The binder covers a mostly helical patch on the bacterial ribonuclease VapC, where leucine and valine side chains lie among charged residues, with loop backbone along the edge.

The target sequence is: MKYLLDTNFCIALIEEREVPRQRLERALVEGSALYLSSLVLYELSYGIHKSRHPKTSRGRLDRYLHLFHEVLDFTSKDAEKAGEIRAKLEKAAKPIGPYDVLIAGQALARDMILVTANVREFERVPGLVYQDWERG

The starting design, a 77-residue minibinder, is: DEEREARKNIVRLYFNYFRKQDEDDDEDEDEKEYEDASGKLMNKKQTKAFLTRSLKKFNFSPTILRLVYKLYSLLSQ

Predicted structure:
Amino acid sequence: MKYLLDTNFCIALIEEREVPRQRLERALVEGSALYLSSLVLYELSYGIHKSRHPKTSRGRLDRYLHLFHEVLDFTSKDAEKAGEIRAKLEKAAKPIGPYDVLIAGQALARDMILVTANVREFERVPGLVYQDWERG
Amino acid sequence: DEEREARKNIVRLYFNYFRKQDEDDDEDEDEKEYEDASGKLMNKKQTKAFLTRSLKKFNFSPTILRLVYKLYSLLSQ
């Protein structure tokens, strides 16, 4: 199984929330591959540099970076899929946030399961497979 | 199943290692104990021996191998 983690899930890991961490551990034990998008890394880097304690937050992020099979660049193929999805959602009058459509496009282009608690937004995306790991 | 149990212990040892490092208590480094997934406590020497045996016995995925080598490096400081 190939999993793409969203920003909020990664924040929950950095904050050491028990249920997200336990679910992640189960995925690793089962031999799943975890992926981090450079888009998510951008958001995490922004949050760390705005933090009152950036050294601590960066240290926790670094511990989790070892768990990823790969940190993915956002490629032209990801962009083409995201643009396709954005157009489909707008035509159906069901737009989602502009950042969210980039992540959804990448997950679709890469045949990955998106790990997110934002089910209301991502359920609108045709063909996207997603799981909420904050519920166990 | 033996490999799965080893993976479970390796993953748990990795997360428990950093929990120990975040504690401010002035513990003797040689007496620190590390907890695996079953609740078993091991000292530094026992933990390294477990990792070595596991590497010899199992053909782990790249992700699990990365954790094993990282743990071994950290415990050898």

The binder's first helix lies across target Glu25, Leu28 and Val29 and reaches target Arg63, Tyr64 and Leu67. Its third helix meets target His66, Leu67 and Phe68. Every structure and outcome here is computed, with no binding experiment behind it. Each round edits the parent, meaning the best design so far, and is judged against it.

Problem: What does F18L do to predicted binding?

Solution: It weakens it greatly. In the parent, Phe18 on the first helix rests against target Arg63. With leucine there, the binder cannot be placed reliably on the target, so there are no new contacts to explain the loss. The starting design remains the parent.

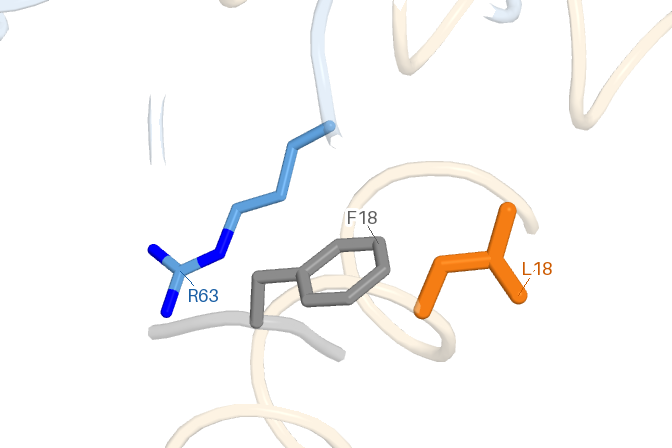
F18L beside target Arg63, with the variant laid onto the parent's pose, the old side chain gray, the new one orange and the target residue blue. In every panel, a dashed line is a polar contact in that particular model; only those that persist from model to model count as bonds in the text.

Problem: Up, down or flat: modelled binding after F18Y?

Solution: Flat. Tyrosine leans on target Arg63 just as phenylalanine does, and binder Tyr14 also comes to lie against that arginine. The added hydroxyl seems tolerated without being useful, and the edit is not kept.

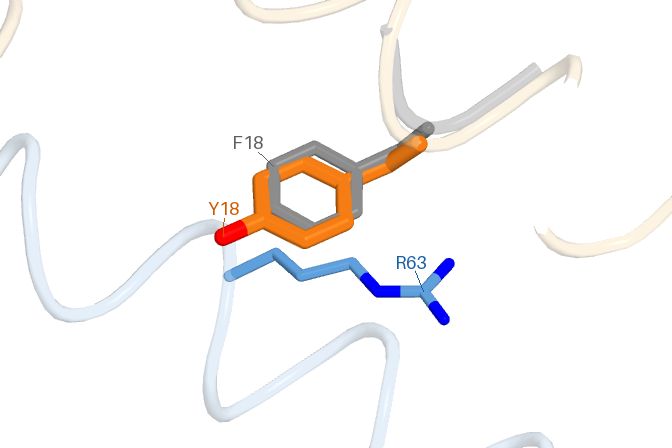
F18Y next to target Arg63.

Problem: Is F18H predicted to be affinity-enhancing, affinity-reducing or neutral?

Solution: Affinity-reducing, by a wide margin. Histidine replaces the phenyl ring against target Arg63 with a smaller, more polar one, and no trustworthy complex emerges. Its polarity may suit this spot poorly, though that is only an inference. The parent stands.

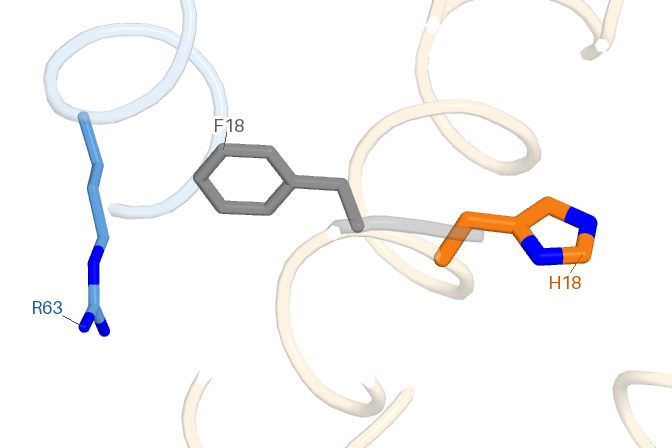
F18H with target Arg63.

Problem: Is predicted binding gained or reduced with F15Y?

Solution: Reduced. Binder Phe15, on the first helix, sits against target Glu25, Tyr64 and Leu67. The variant's placement is uncertain, but a hydroxyl could be costly among these largely nonpolar contacts, since burying it means giving up hydrogen bonds to water. Phe15 stays.

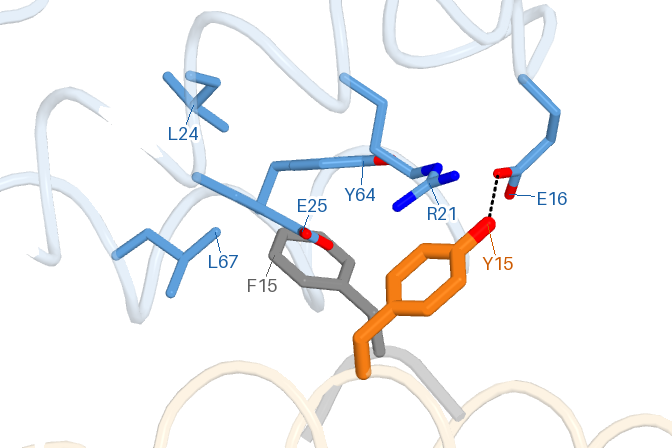
F15Y among target Arg21, Leu24, Glu25, Tyr64 and Leu67.

Problem: Can R66K be regarded as beneficial for engaging the target?

Solution: No, it is predicted to be inconsequential. Binder Arg66, on the third helix, touches target His66 and hydrogen-bonds to the backbone of target Phe68. Lysine loses the first contact but keeps the bond and the positive charge, which may be enough. The parent retains arginine.

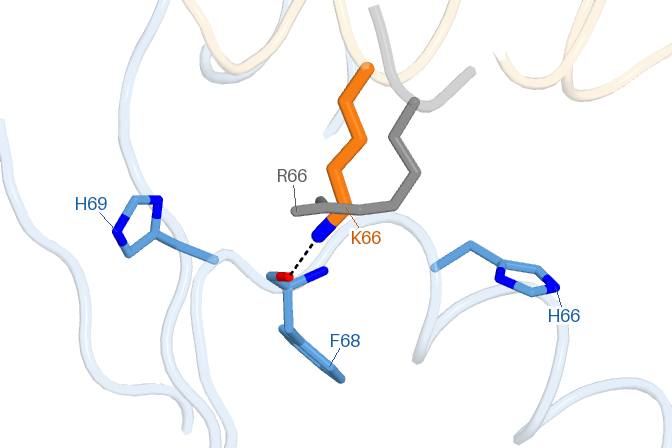
R66K near target His66, Phe68 and His69.

Problem: What does T63N do to computed binding?

Solution: It strengthens it. Binder Thr63, on the third helix, only grazes target Leu28, Leu67 and His69. Asparagine hydrogen-bonds to the backbone of target Gly31 and nestles against that residue and target Ala33. Its amide reaches farther than threonine's hydroxyl, which plausibly suits a loop where glycine leaves the backbone accessible. This variant becomes the parent.

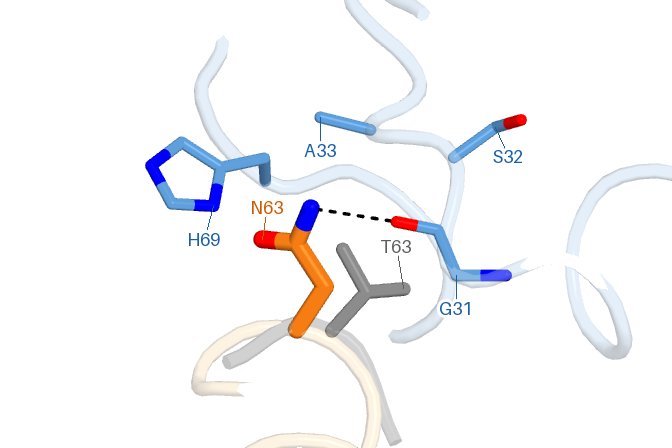
T63N with target Gly31, Ser32, Ala33 and His69.

Problem: Does expected binding go up, go down or stay flat after Q21M?

Solution: It stays flat. Gln21, in a binder loop, has no lasting contact with the target, and methionine merely brushes target Arg63. Elsewhere, a salt bridge between binder Arg4 and target Glu30 disappears, with no evident net cost. The edit is set aside.

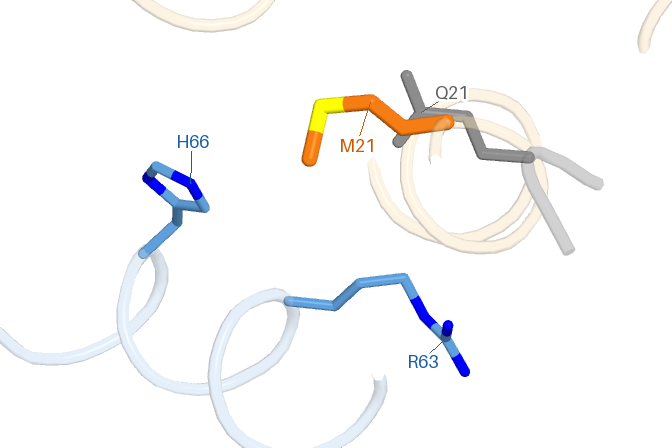
Q21M near target Arg63 and His66.

Problem: How should S61T be classified: affinity-enhancing, affinity-reducing or neutral?

Solution: Neutral, by prediction. Ser61, in a binder loop, skims target Gly31, while threonine makes no persistent contact. Binder Asn63 also loses its hydrogen bond to that glycine, suggesting that the bond alone does not account for asparagine's benefit. Serine stays.

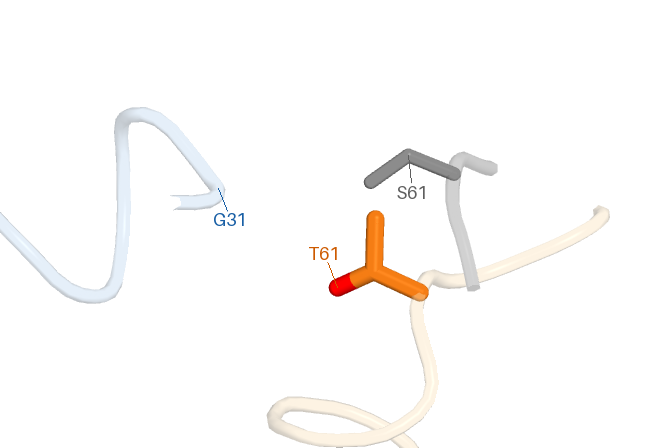
S61T beside target Gly31.

Problem: With T63N now in the parent, is modelled binding gained or reduced with F15Y?

Solution: Reduced again. Here binder Phe15 fits against target Arg21, Leu24, Glu25, Leu28, Tyr64 and Leu67. Tyrosine keeps Arg21 and Tyr64 but loses Glu25 and the leucines, consistent with a hydroxyl that stops the ring from settling into a hydrophobic patch. The parent is unchanged.

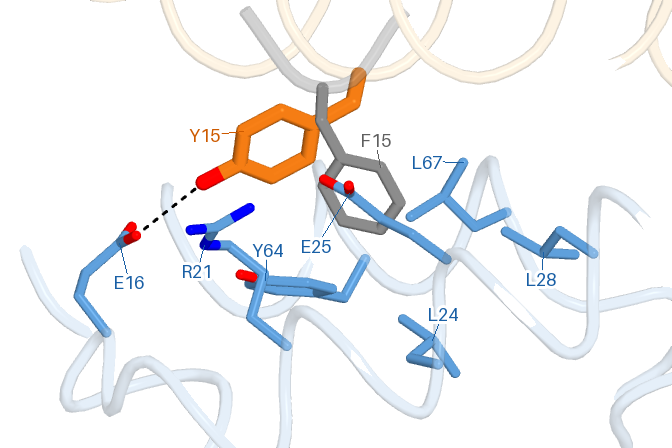
F15Y amid target Arg21, Leu24, Glu25, Leu28, Tyr64 and Leu67.

Problem: Does V11N count as beneficial for engagement of the target?

Solution: No, it is predicted to be highly detrimental. Binder Val11, on the first helix, is tucked against target Glu25, Leu28 and Val29. Asparagine yields no dependable bound arrangement, perhaps because a polar amide is a poor partner for leucine and valine. The edit is dropped.

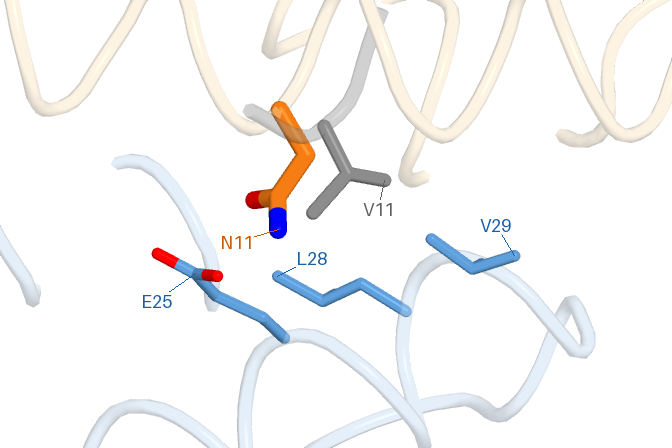
V11N facing target Glu25, Leu28 and Val29.

Problem: What is R7V expected to do to binding?

Solution: It is expected to weaken it. Binder Arg7, on the first helix, both lies against target Val29 and hydrogen-bonds to its backbone. Valine keeps the packing, but its side chain cannot donate a hydrogen bond. Binder Arg4, Tyr14 and Asn63 also lose their respective contacts with target Glu30, Leu67 and the Gly31 backbone, so the arginine may help seat the wider interface. It is retained.

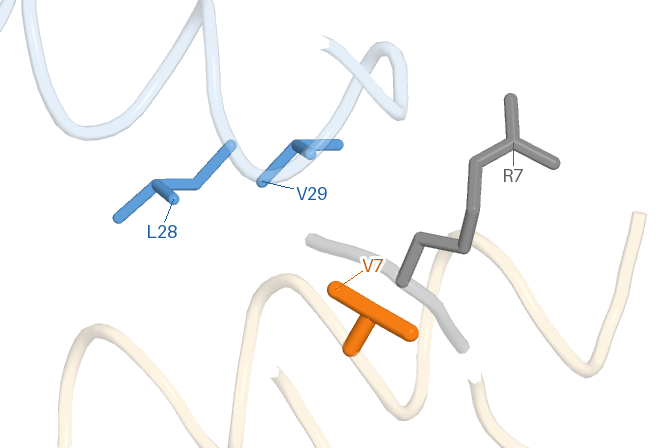
R7V beside target Leu28 and Val29.

Problem: Up, down or flat: predicted binding after V11S?

Solution: Down. Where the binder's valine presses on target Glu25, Leu28 and Val29, serine hardly reaches them. Binder Tyr14 also slips off target Leu67, and binder Asn63 loses its bond to target Gly31. Together with V11N, this suggests that the position needs nonpolar bulk. Val11 stays.

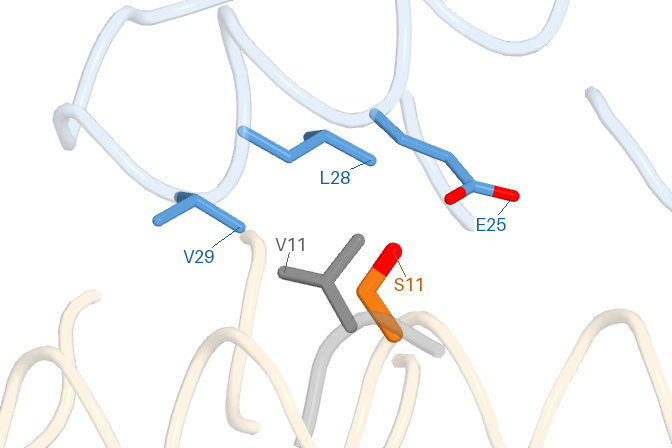
V11S with target Glu25, Leu28 and Val29.

Problem: Is the N63Y variant modelled as affinity-enhancing, affinity-reducing or neutral?

Solution: Strongly affinity-reducing. Binder Asn63 fits against target Gly31 and Ala33 and bonds to the glycine's backbone, whereas the tyrosine variant finds no convincing position on the target. A large ring may simply not fit beside this loop. The parent keeps asparagine.

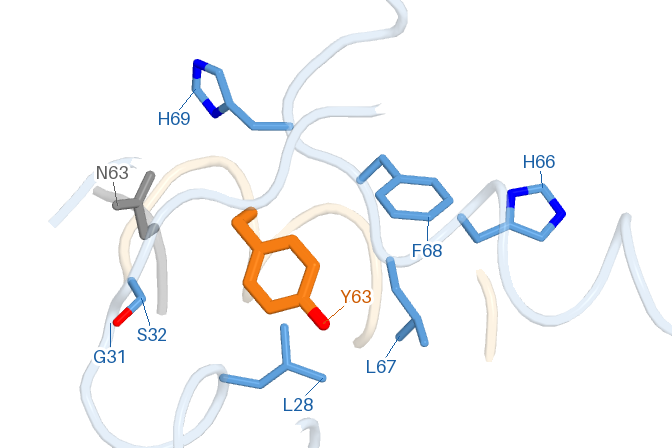
N63Y near target Leu28, Gly31, Ser32, Leu67 and His69.

Problem: On the current parent, is computed binding gained or reduced with F18L?

Solution: Gained, and by a lot. Binder Phe18 rests on target Arg63, while leucine engages both Arg63 and the neighbouring Tyr64. In the adjoining loop, binder Gln21 now lies against target Arg63, and binder Asp22 forms a salt bridge with target Arg60.

The same edit fares very badly in the first round, and the two parents differ only by T63N. Perhaps asparagine on the third helix steadies the binder enough for leucine to settle on the first, although the contacts do not establish how. The design with T63N+F18L becomes the parent.

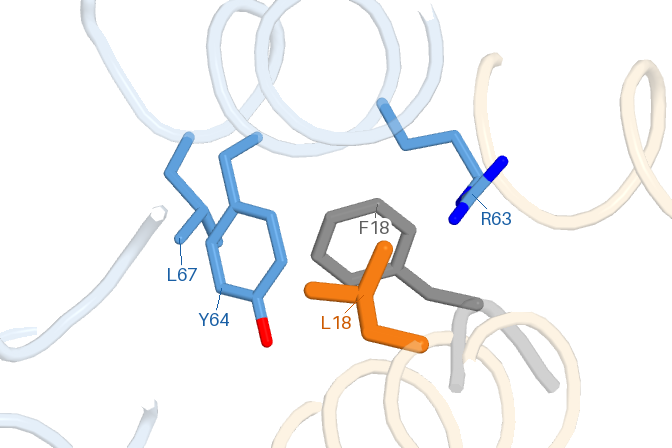
F18L against target Arg63, Tyr64 and Leu67.

Problem: Can F15I be considered beneficial for predicted engagement?

Solution: No, it is severely detrimental. Binder Phe15 spans target Arg21, Leu24, Glu25, Leu28 and Leu67, but isoleucine only just touches the last two. The binder shifts, and its Leu18 no longer rests on target Arg63. Being hydrophobic is apparently not enough here, as the shorter, branched side chain lacks the ring's reach. The edit is discarded.

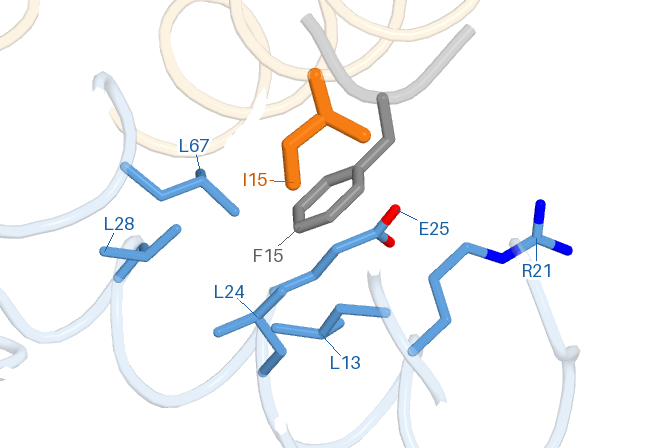
F15I among target Arg21, Leu24, Glu25, Leu28 and Leu67.

Problem: What does Y14L do to modelled binding?

Solution: It strengthens it. At this position on the binder's first helix, tyrosine and leucine both lie against target Leu67. The difference appears a turn away, where binder Leu18 gains a backbone hydrogen bond with target Arg63. The smaller side chain may let the helix sit closer while preserving the nonpolar contact. The edit joins the parent.

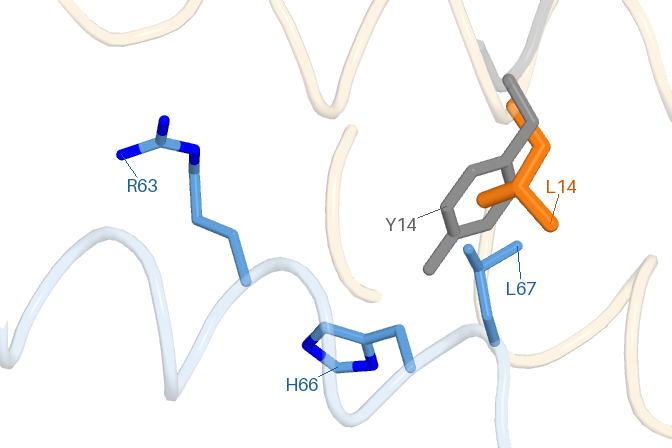
Y14L with target Arg63, His66 and Leu67.

Problem: Up, down or flat: expected binding after S73A?

Solution: Flat. Neither serine nor alanine at this position on the binder's third helix keeps contact with the target, so removing the hydroxyl probably changes little at the interface. The edit is not carried forward.

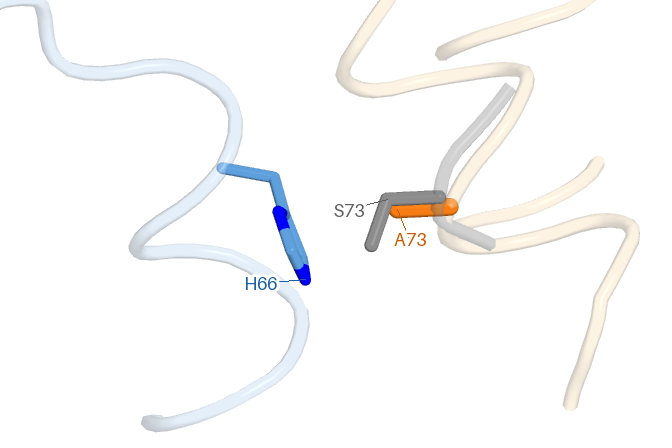
S73A with target His66.

The best design overall carries T63N+F18L+Y14L. It is predicted to bind far better than the starting design, and its interface is modelled with confidence.

Its sequence is: DEEREARKNIVRLLFNYLRKQDEDDDEDEDEKEYEDASGKLMNKKQTKAFLTRSLKKFNFSPNILRLVYKLYSLLSQ

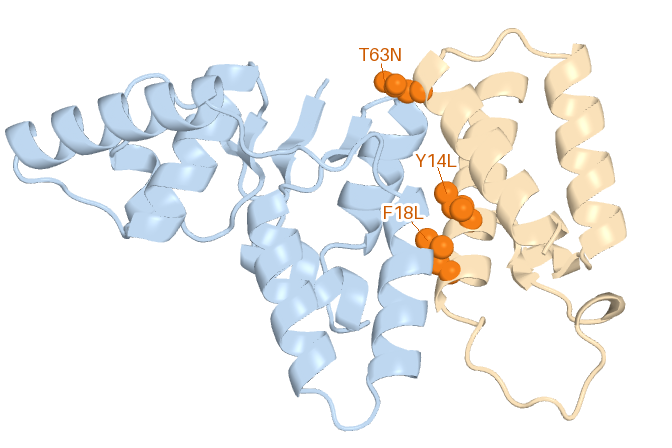
The whole final complex, with the target pale blue, the binder pale orange and the side chains changed by T63N+F18L+Y14L as orange spheres.

What, then, does this target want from a binder? The predictions favor a nonpolar face on the first helix. Binder Val11 covers target Leu28 and Val29, while binder Phe15 spreads across target Leu24, Leu28 and Leu67. Leucine is favored at binder position 14, against target Leu67, and at position 18, against target Arg63 and Tyr64. The preference at 18 appears only with binder Asn63 present, so an edit that fails on one parent can deserve another try on the next.

Around that face, the predictions favor polar side chains that reach the target's backbone: binder Arg7 to target Val29, and a compact binder Asn63 to target Gly31. Salt bridges from binder Arg12 to target Glu25 and from binder Asp22 to target Arg63 are also present, though no round tests their worth. The edits tried at binder positions 21, 61, 66 and 73 make little difference.

On the binder, the predictions argue against small polar residues at 11, an added hydroxyl or a shorter branched side chain at 15, valine in place of the hydrogen-bonding arginine at 7, a bulky ring at 63 and, at least in the starting design, histidine at 18.